Substitutions in an antibody Fv designed against a bacterial MaoC-like domain-containing protein

Target: MKLDLKQLVMYAGASQDFNEIHYNFDVAKKAGFSRPIVHGMLTMALCIKEALKNLNAKPQDIKKVKARFINPILLEEDINFEIKEESPDKKIVIVICKKENGETATECKVELK

Starting Fv, with heavy (HC) and light (LC) chains each numbered sequentially: VH: DVQLKQSGPGLVQPSQSLSITCTVSGFSLTEYAVHWVRQSPGKGLEWLGVIWSDGSTNYNAAFISRLTISKDNSKSQVFFKMNSLQANDTGIYYCGRERYFGAITYWGQGTSVTVSS VL: DIQMTQTTSSLSASLGDRVTISCRASQDIDNYLNWYQQKPDGTVKLLIYYAKYLQSGVPSRFSGSGSGTDYSLTISNLEQEDIATYFCQQDDESPETFGGGTKLEIK

In silico complex, binder last:
């Protein structure tokens, strides 16, 4: 999947995280990126959505979520989600967001009640 | 097969530095975190710190002033350096690969370190 | 820091016995509790993660239980290869902390 500039701007408004690296090309370039980078919390939300789909669960079933932000995701970069691990009772899932180059962007652990 | 092999000196003089190299195989340092744990007669098992897949570190506050963990991803090596060793730093030092979020699944063989005067 | 207490430092048992090793946390750790086996030669292995899940390759005679602050490792049908020191460890909060260990011997 890809995230476009409209989605990043809308998420900045929704989250109140207005760090300009997420939508200002000049700020991103000064920070060493070719284009704006995706908010970590937006990536985490997408990992949670994938976990709930895999578990056939609803947001209110979530007990705990942990995320580790490893590599930034560029605007319009292709990303995919992999279920790396699932507990035998299906109460814990590890979702990995990967970039097209094979690098891990985000590791996410979702635990159900 | 996942392996972590440790090298480094076994005998260290007081106030000297300890350096241990953990050479890993069967996994990439760009995908897994590596932890360091020691076992001493006085304190048992103590977590010392971690180096994450992105190269950032987190140290136990008790050791932060004298501990440096670094790595070379292309050589599959993690480097542990602790300065200003004292007698109570005598023990066995382990590196270990994290299971995603927490548990240390695979451990190195340990490096026995004696600090003698 | 979360303190982990294993009140039994040494335990002696016979082959075929069922033994239980206890671990107490100084606060609720929400099942973020792992068990490790350290053999006499210093080799360390993960046995149980998240209080109750068996690590791949670990014999089914090992099991973990508990919640909140009180956790247990149970070894059913004790075998000679189970001579080791057993450590609990919490990974709920940094720094991760370990219990003092329980040394298991065959009498």
């Amino acid at each position: 999947m890809k995230l476009d500039l409209k989605q990043l701007v809308m998420y900045a408004g929704a989250s109140q995280d207005f760090n300009e690296i997420h939508y200002n090309f000049d700020v991103a370039k000064k920070a060493g990126f070719s284009r704006p980078i995706v908010h970590g919390m937006l990536t985490m939300a997408l990992c949670i959505k994938e976990a709930l789909k895999n578990l056939n669960a609803k947001p209110q079933d979530i007990k705990k979520v942990k995320a580790r932000f490893i590599n930034p995701i560029l605007l319009e970069e292709d990303i995919n989600f992999e279920i790396k691990e699932e507990s035998p009772d299906k109460k814990i899932v590890i979702v990995i967001c990967k970039k097209e180059n094979g690098e891990t962007a985000t590791e996410c652990k979702v635990e159900l009640k | 097969d996942v392996q972590l092999k440790q090298s480094g000196p076994g005998l260290v003089q007081p106030s000297q530095s300890l350096s241990i190299t953990c050479t890993v195989s069967g996994f990439s340092l760009t995908e897994y975190a590596v932890h360091w744990v020691r076992q001493s007669p006085g304190k048992g098992l103590e977590w010392l710190g971690v180096i994450w897949s992105d190269g950032s570190t987190n140290y136990n506050a008790a050791f932060i002033s004298r501990l440096t963990i670094s790595k070379d991803n292309s050589k599959s090596q993690v480097f542990f350096k602790m300065n200003s060793l004292q007698a109570n730093d005598t023990g066995i030092y382990y590196c270990g690969r994290e299971r995603y979020f927490g548990a240390i699944t695979y451990w190195g063989q340990g490096t026995s370190v004696t600090v003698s005067s | 820091d979360i303190q982990m207490t294993q009140t039994t430092s040494s335990l002696s048992a016979s082959l075929g016995d069922r033994v239980t090793i206890s671990c107490r946390a100084s606060q609720d750790i929400d099942n973020y509790l792992n068990w490790y086996q350290q053999k006499p030669d210093g080799t360390v292995k993960l046995l149980i993660y998240y209080a109750k899940y068996l690590q791949s390759g670990v014999p089914s005679r090992f099991s973990g239980s508990g919640s909140g602050t009180d956790y247990s490792l149970t070894i059913s049908n004790l075998e000679q290869e189970d001579i080791a020191t057993y450590f609990c460890q919490q990974d709920d909060e940094s720094p991760e902390t370990f219990g003092g260990g329980t040394k298991l011997e065959i009498k």

All structures and effects here come from comparing predicted interfaces, not from measurements.

1. HC E98Q alters a CDR-H3 glutamate that forms a salt bridge with target R68. Against the starting design, the first reference, it is computed to be strongly unfavorable. The Fv no longer takes up a reliable position on the target. Glutamine keeps nearly the same shape without the charge, so the charge is probably what matters.

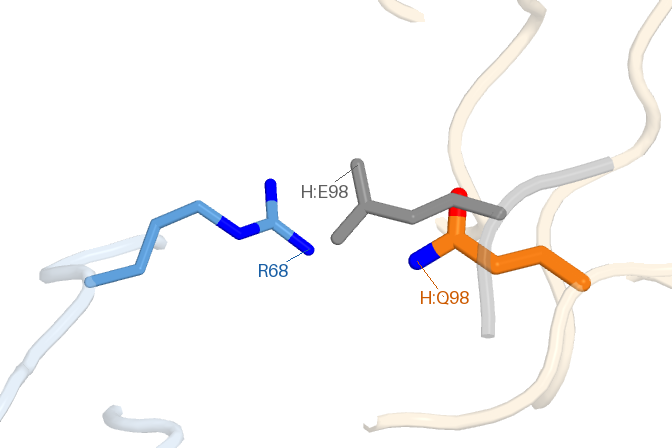
HC E98Q beside target R68, with the old side chain gray, the new one orange and target residues blue. The close-ups each come from a single predicted structure, whose polar contacts are dashed; the text counts only contacts that most of the models share.

2. HC Y100M + HC F101D + LC Y32K replaces a set of aromatics. In CDR-H3, HC Y100 rests on target K84, I94, I96 and E107, while HC F101 lies across K66 to R68, I94 and E107 to K109; in CDR-L1, LC Y32 touches target K66. The variant is computed to be strongly unfavorable, with no dependable binding mode. Lost nonpolar surface and a lysine placed near target lysines are plausible causes, but cannot be separated.

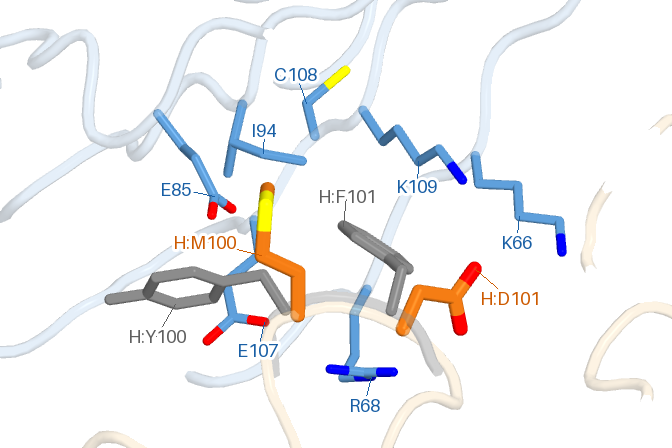
HC Y100M and HC F101D, overlaid on the reference pose, near target K66, R68, I94 and E107.

3. HC E98F puts an aromatic ring in place of the glutamate paired with target R68. This is computed to be highly unfavorable, and the complex is again unsettled. A ring can stack against arginine, but here that apparently cannot replace the salt bridge.

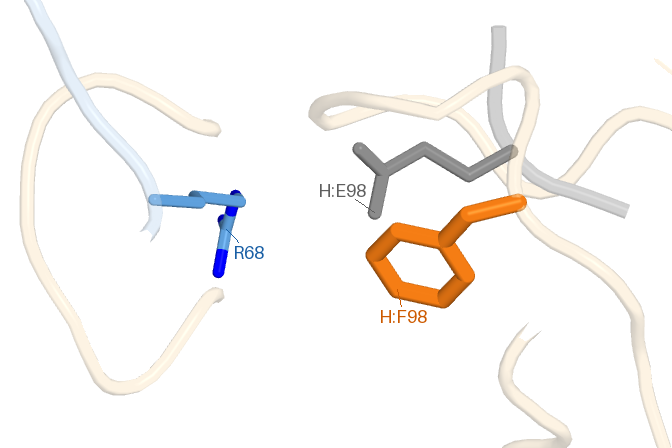
HC E98F next to target R68.

4. HC D54N changes a CDR-H2 aspartate that rests against I70, in a target loop. The substitution is computed to be strongly favorable and becomes the reference. Asparagine keeps that contact and adds a hydrogen bond to the I70 backbone. Its amide can donate such a bond, and shedding a charge beside a hydrophobic residue may matter as much or more.

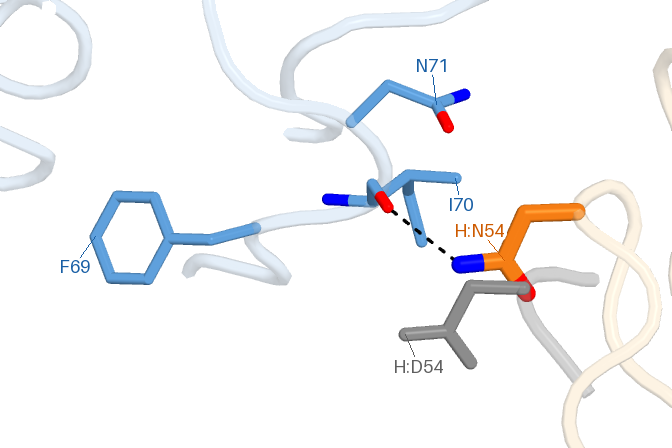
HC D54N with target F69, I70 and N71.

5. LC Y32R replaces the tyrosine now lying against target K64 and K66. It is computed to be unfavorable. The arginine gains a salt bridge to target E111 but sits close to K64 and K109, and LC D30 loses its salt bridge to K64. Repulsion in this lysine-rich patch likely outweighs the new pairing.

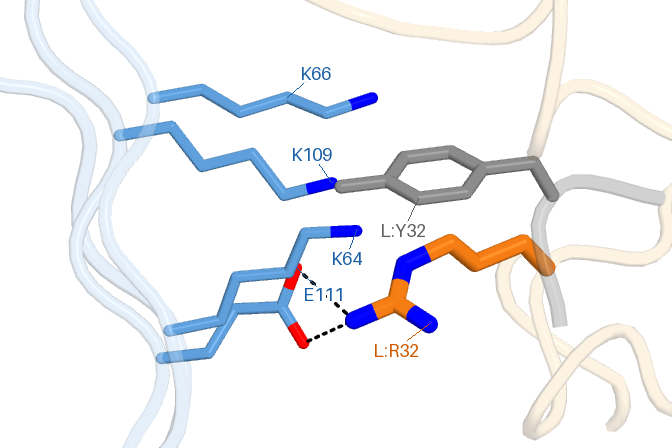
LC Y32R among target K64, K66, K109 and E111.

6. LC Y49I changes a framework tyrosine that only grazes target P88. The result is computed to be unfavorable. Isoleucine makes no lasting target contact, while LC Y32 gains contact with target K109 and LC D30 ends up near the like-charged E111. These small shifts do not clearly explain the loss.

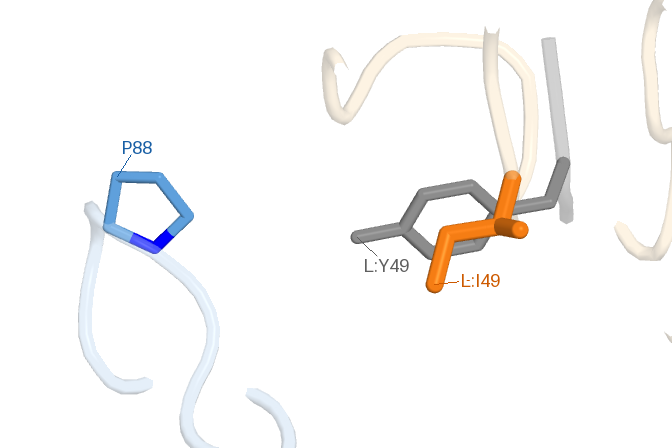
LC Y49I near target P88.

7. HC F101L + LC Y32E replaces the phenylalanine spanning the target strands around R68 and C108, and the tyrosine against target K64 and K66. Computed to be favorable, the pair is carried forward. The leucine contacts target R68 and E107 to K109, with a backbone hydrogen bond to K109. The glutamate forms salt bridges with target K64, K66 and K109, and the LC D91 backbone now bonds to K66. An acid should suit the patch where arginine fared poorly, though either substitution may contribute.

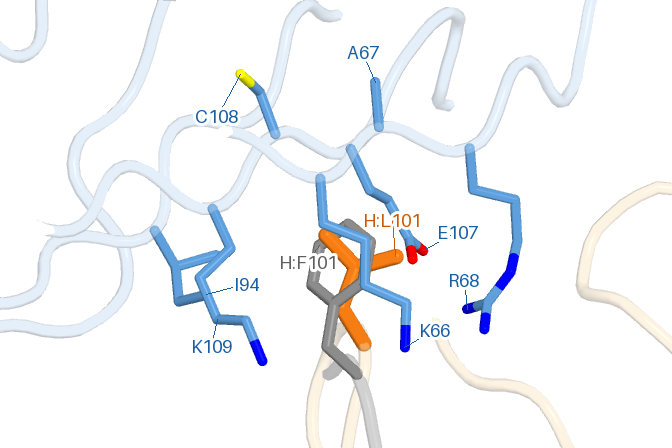
HC F101L against target K66 to R68 and E107 to K109.

8. HC A33H + HC T105D + LC E96W alters positions in CDR-H1, CDR-H3 and CDR-L3, none in steady contact with the target. The combination is computed to be favorable and becomes the reference. Only the histidine reaches across, touching target I70 and hydrogen bonding to E107, which HC Y100 no longer touches. Target K66 gains a salt bridge from LC D91, a backbone hydrogen bond from HC L101 and contact with LC E32. The histidine may fill space that alanine left empty, but the other substitutions could act indirectly by shaping the loops.

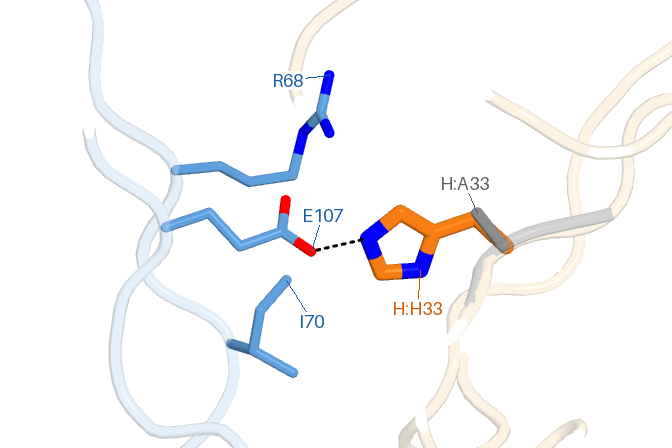
HC A33H with target R68, I70 and E107.

9. HC N54I replaces the asparagine that touches target I70 and bonds to its backbone. The change is computed to be neutral, so asparagine stays. Isoleucine gives up the hydrogen bond but contacts target I70, N71 and E103. The wider contact may compensate, suggesting that being uncharged matters more here than that particular bond.

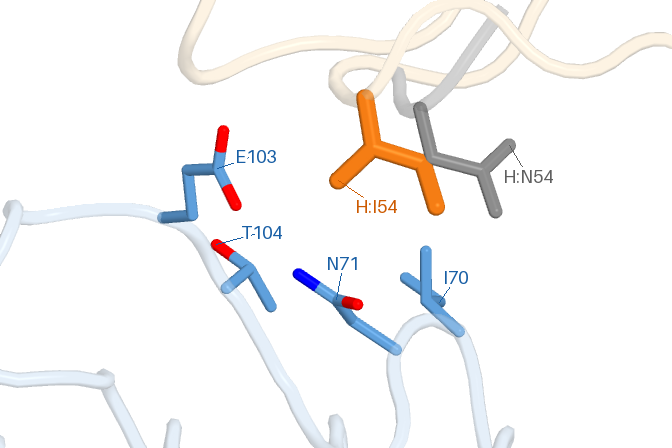
HC N54I beside target I70, N71 and E103.

10. LC Y50W enlarges a CDR-L2 tyrosine that contacts target I92 and E111 and hydrogen bonds to the latter. It is computed to make little difference and is not kept. Tryptophan covers target I92, I94 and K109, and LC Y49 gains a hydrogen bond to target E85. These gains seem to balance the lost bond to E111.

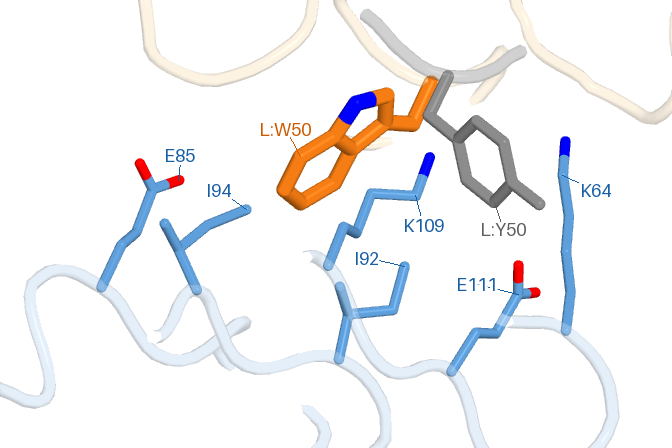
LC Y50W near target I92, I94, K109 and E111.

11. HC N54L + HC Y100D + HC L101S changes the residue bonded to target I70, the tyrosine over K84, E85, I94 and I96, and the leucine between K66 and K109. This variant is computed to be strongly unfavorable, and no convincing complex emerges. Since isoleucine is tolerated at HC 54, the likelier cause is exchanging both large CDR-H3 side chains for small polar ones.

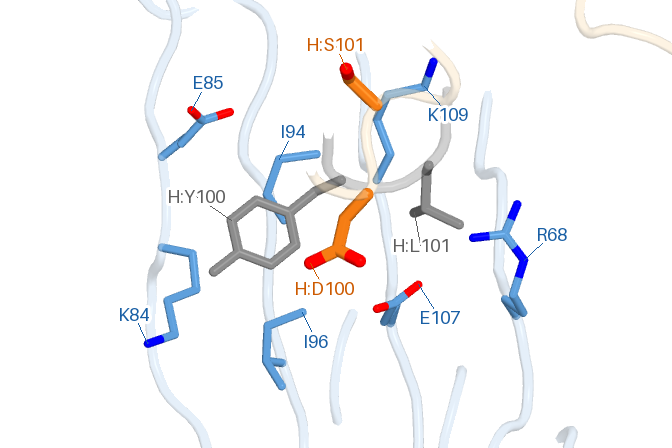
HC L101S and HC Y100D, superimposed on the reference pose, near target R68, I94, I96 and K109.

12. HC N54D + HC L101F restores starting residues in place of the asparagine and leucine that bond to target I70 and K66, respectively. The reversal is computed to be unfavorable. Both hydrogen bonds disappear, although the phenylalanine touches the same target residues as leucine. Given variant 4, the aspartate could account for the loss, leaving the ring's role uncertain.

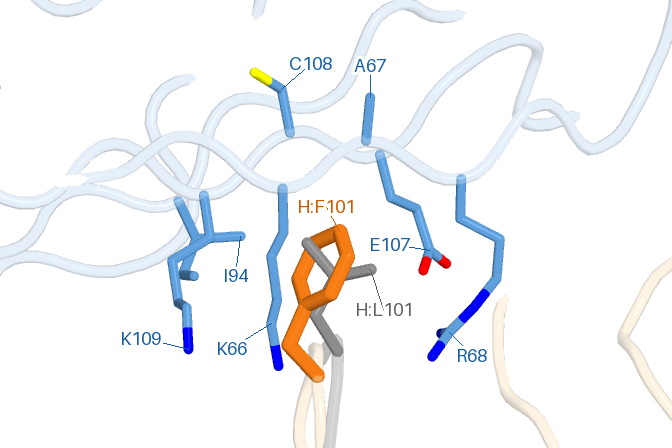
HC L101F with target K66, R68, E107 and K109.

13. HC L101I + LC E32W + LC Y50N changes the leucine across the target strands, the glutamate paired with K64, K66 and K109, and the tyrosine on I92 and E111. Together they are computed to be unfavorable. Isoleucine loses target A67 and R68, while asparagine keeps I92 and bonds to K109. Tryptophan lies against the lysines and bonds to target E111, but cannot form salt bridges. LC D91 also loses its salt bridge to target K66, so weaker charge pairing is a plausible cause, despite a new bridge from LC D92 to target K64.

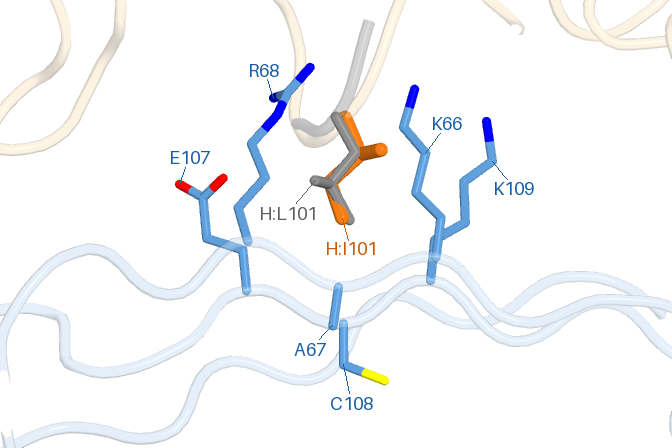
HC L101I beside target K66, R68, E107 and K109.

14. HC E31K + HC L101K + LC D30F replaces the leucine along with CDR-H1 and CDR-L1 acids that pair with target K84 and K64, respectively. The outcome is computed to be highly unfavorable, leaving the Fv without a well-defined placement. Every substitution makes the binder more positive opposite a lysine-rich surface, so repulsion is a reasonable explanation, though no single change can be blamed.

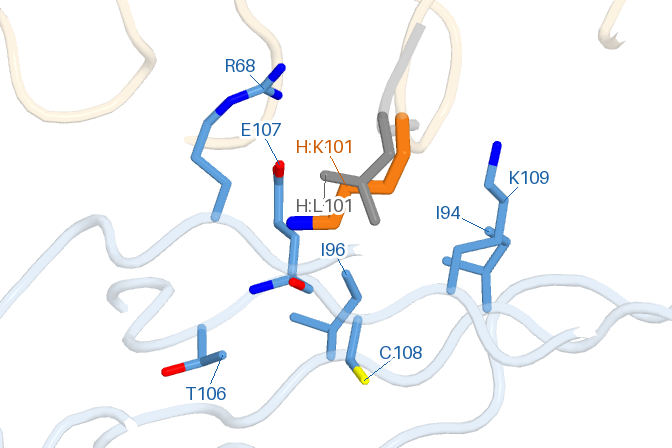
HC L101K, laid onto the reference pose, near target R68, I94, E107 and K109.

15. HC Y100N + LC D30R + LC N31S changes the tyrosine over target K84, E85, I94 and I96, the aspartate paired with K64, and a CDR-L1 asparagine that brushes K63. The variant is computed to be about neutral and is not adopted. HC N100 keeps target K84 and I94 and hydrogen bonds to E85, while LC S31 makes no steady contact. LC R30 retains a backbone hydrogen bond to target K64 despite their like charges. Neither the ring nor this salt bridge appears essential, although gains may be masking losses.

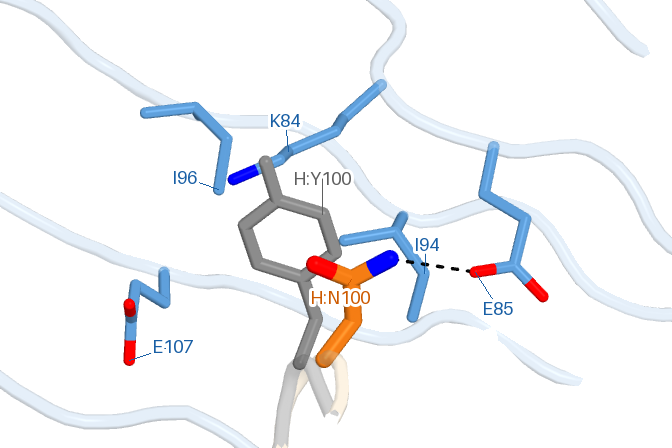
HC Y100N near target K84, E85, I94 and I96.

16. LC D30E lengthens the acid that meets target K64 through a salt bridge and a backbone hydrogen bond. Its effect is computed to be negligible, and aspartate stays. Glutamate makes the same contacts, presumably because the flexible lysine accommodates either length.

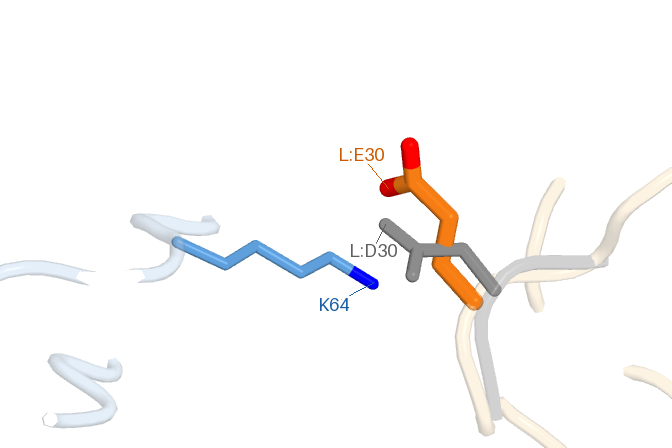
LC D30E beside target K64.

17. HC N54D + LC E32Y reverts the asparagine bonded to target I70 and the glutamate paired with K64, K66 and K109. It is computed to be strongly unfavorable. Aspartate still touches I70 and tyrosine touches K64 and K66, but the hydrogen bond and salt bridges vanish, as do backbone bonds from HC L101 and LC D91 to target K66. The loss exceeds that of variant 12, which shares HC N54D, hinting that LC E32 matters more than HC L101.

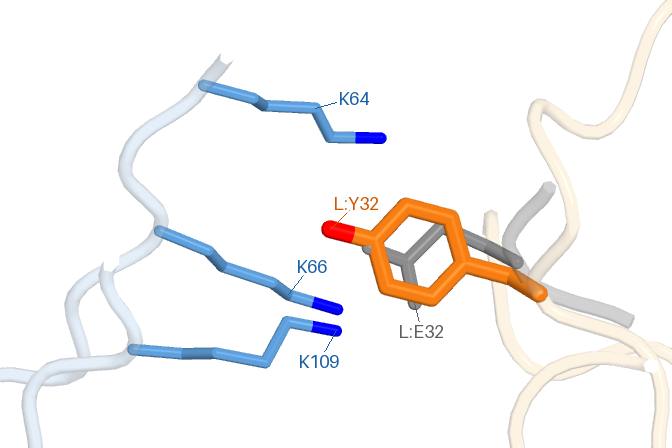
LC E32Y among target K64, K66 and K109.

The best design overall is variant 8, carrying HC A33H + D54N + F101L + T105D and LC Y32E + E96W. It is computed to be far more favorable than the start, with a confidently predicted interface.

Final sequence: VH: DVQLKQSGPGLVQPSQSLSITCTVSGFSLTEYHVHWVRQSPGKGLEWLGVIWSNGSTNYNAAFISRLTISKDNSKSQVFFKMNSLQANDTGIYYCGRERYLGAIDYWGQGTSVTVSS VL: DIQMTQTTSSLSASLGDRVTISCRASQDIDNELNWYQQKPDGTVKLLIYYAKYLQSGVPSRFSGSGSGTDYSLTISNLEQEDIATYFCQQDDESPWTFGGGTKLEIK

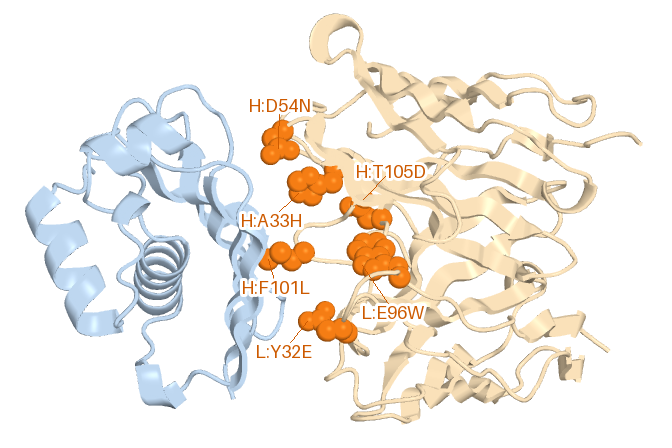
The final complex, with the target pale blue, the binder pale orange and side chains that differ from the start as orange spheres.

On this target, the predictions favor acids facing the basic residues of the strands. The clearest case is HC E98 opposite target R68, where neither an amide nor a ring substitutes. LC E32 suits the cluster of target K64, K66 and K109, supported by LC D91, while HC E31 pairs with target K84. At the target's I70 loop, the preference is for an uncharged HC 54, asparagine or isoleucine, and the best design adds HC H33 reaching to target I70 and E107.

Between these sites, the modelled interface rests on a hydrophobic residue at HC 101, leucine in the best design, and an aromatic at LC 50, tyrosine or tryptophan, over target I92. HC W52 against target R68, HC R99 paired with E85 and LC Y53 bonded to D89 persist, but are never varied. HC 100 and LC 30 appear more forgiving.

The predictions argue against removing the charge at HC 98, returning aspartate to HC 54, putting a basic residue at LC 32, or exchanging LC Y49 for isoleucine. Every variant with a polar or charged residue at HC 101 also fares very poorly, though always alongside other substitutions.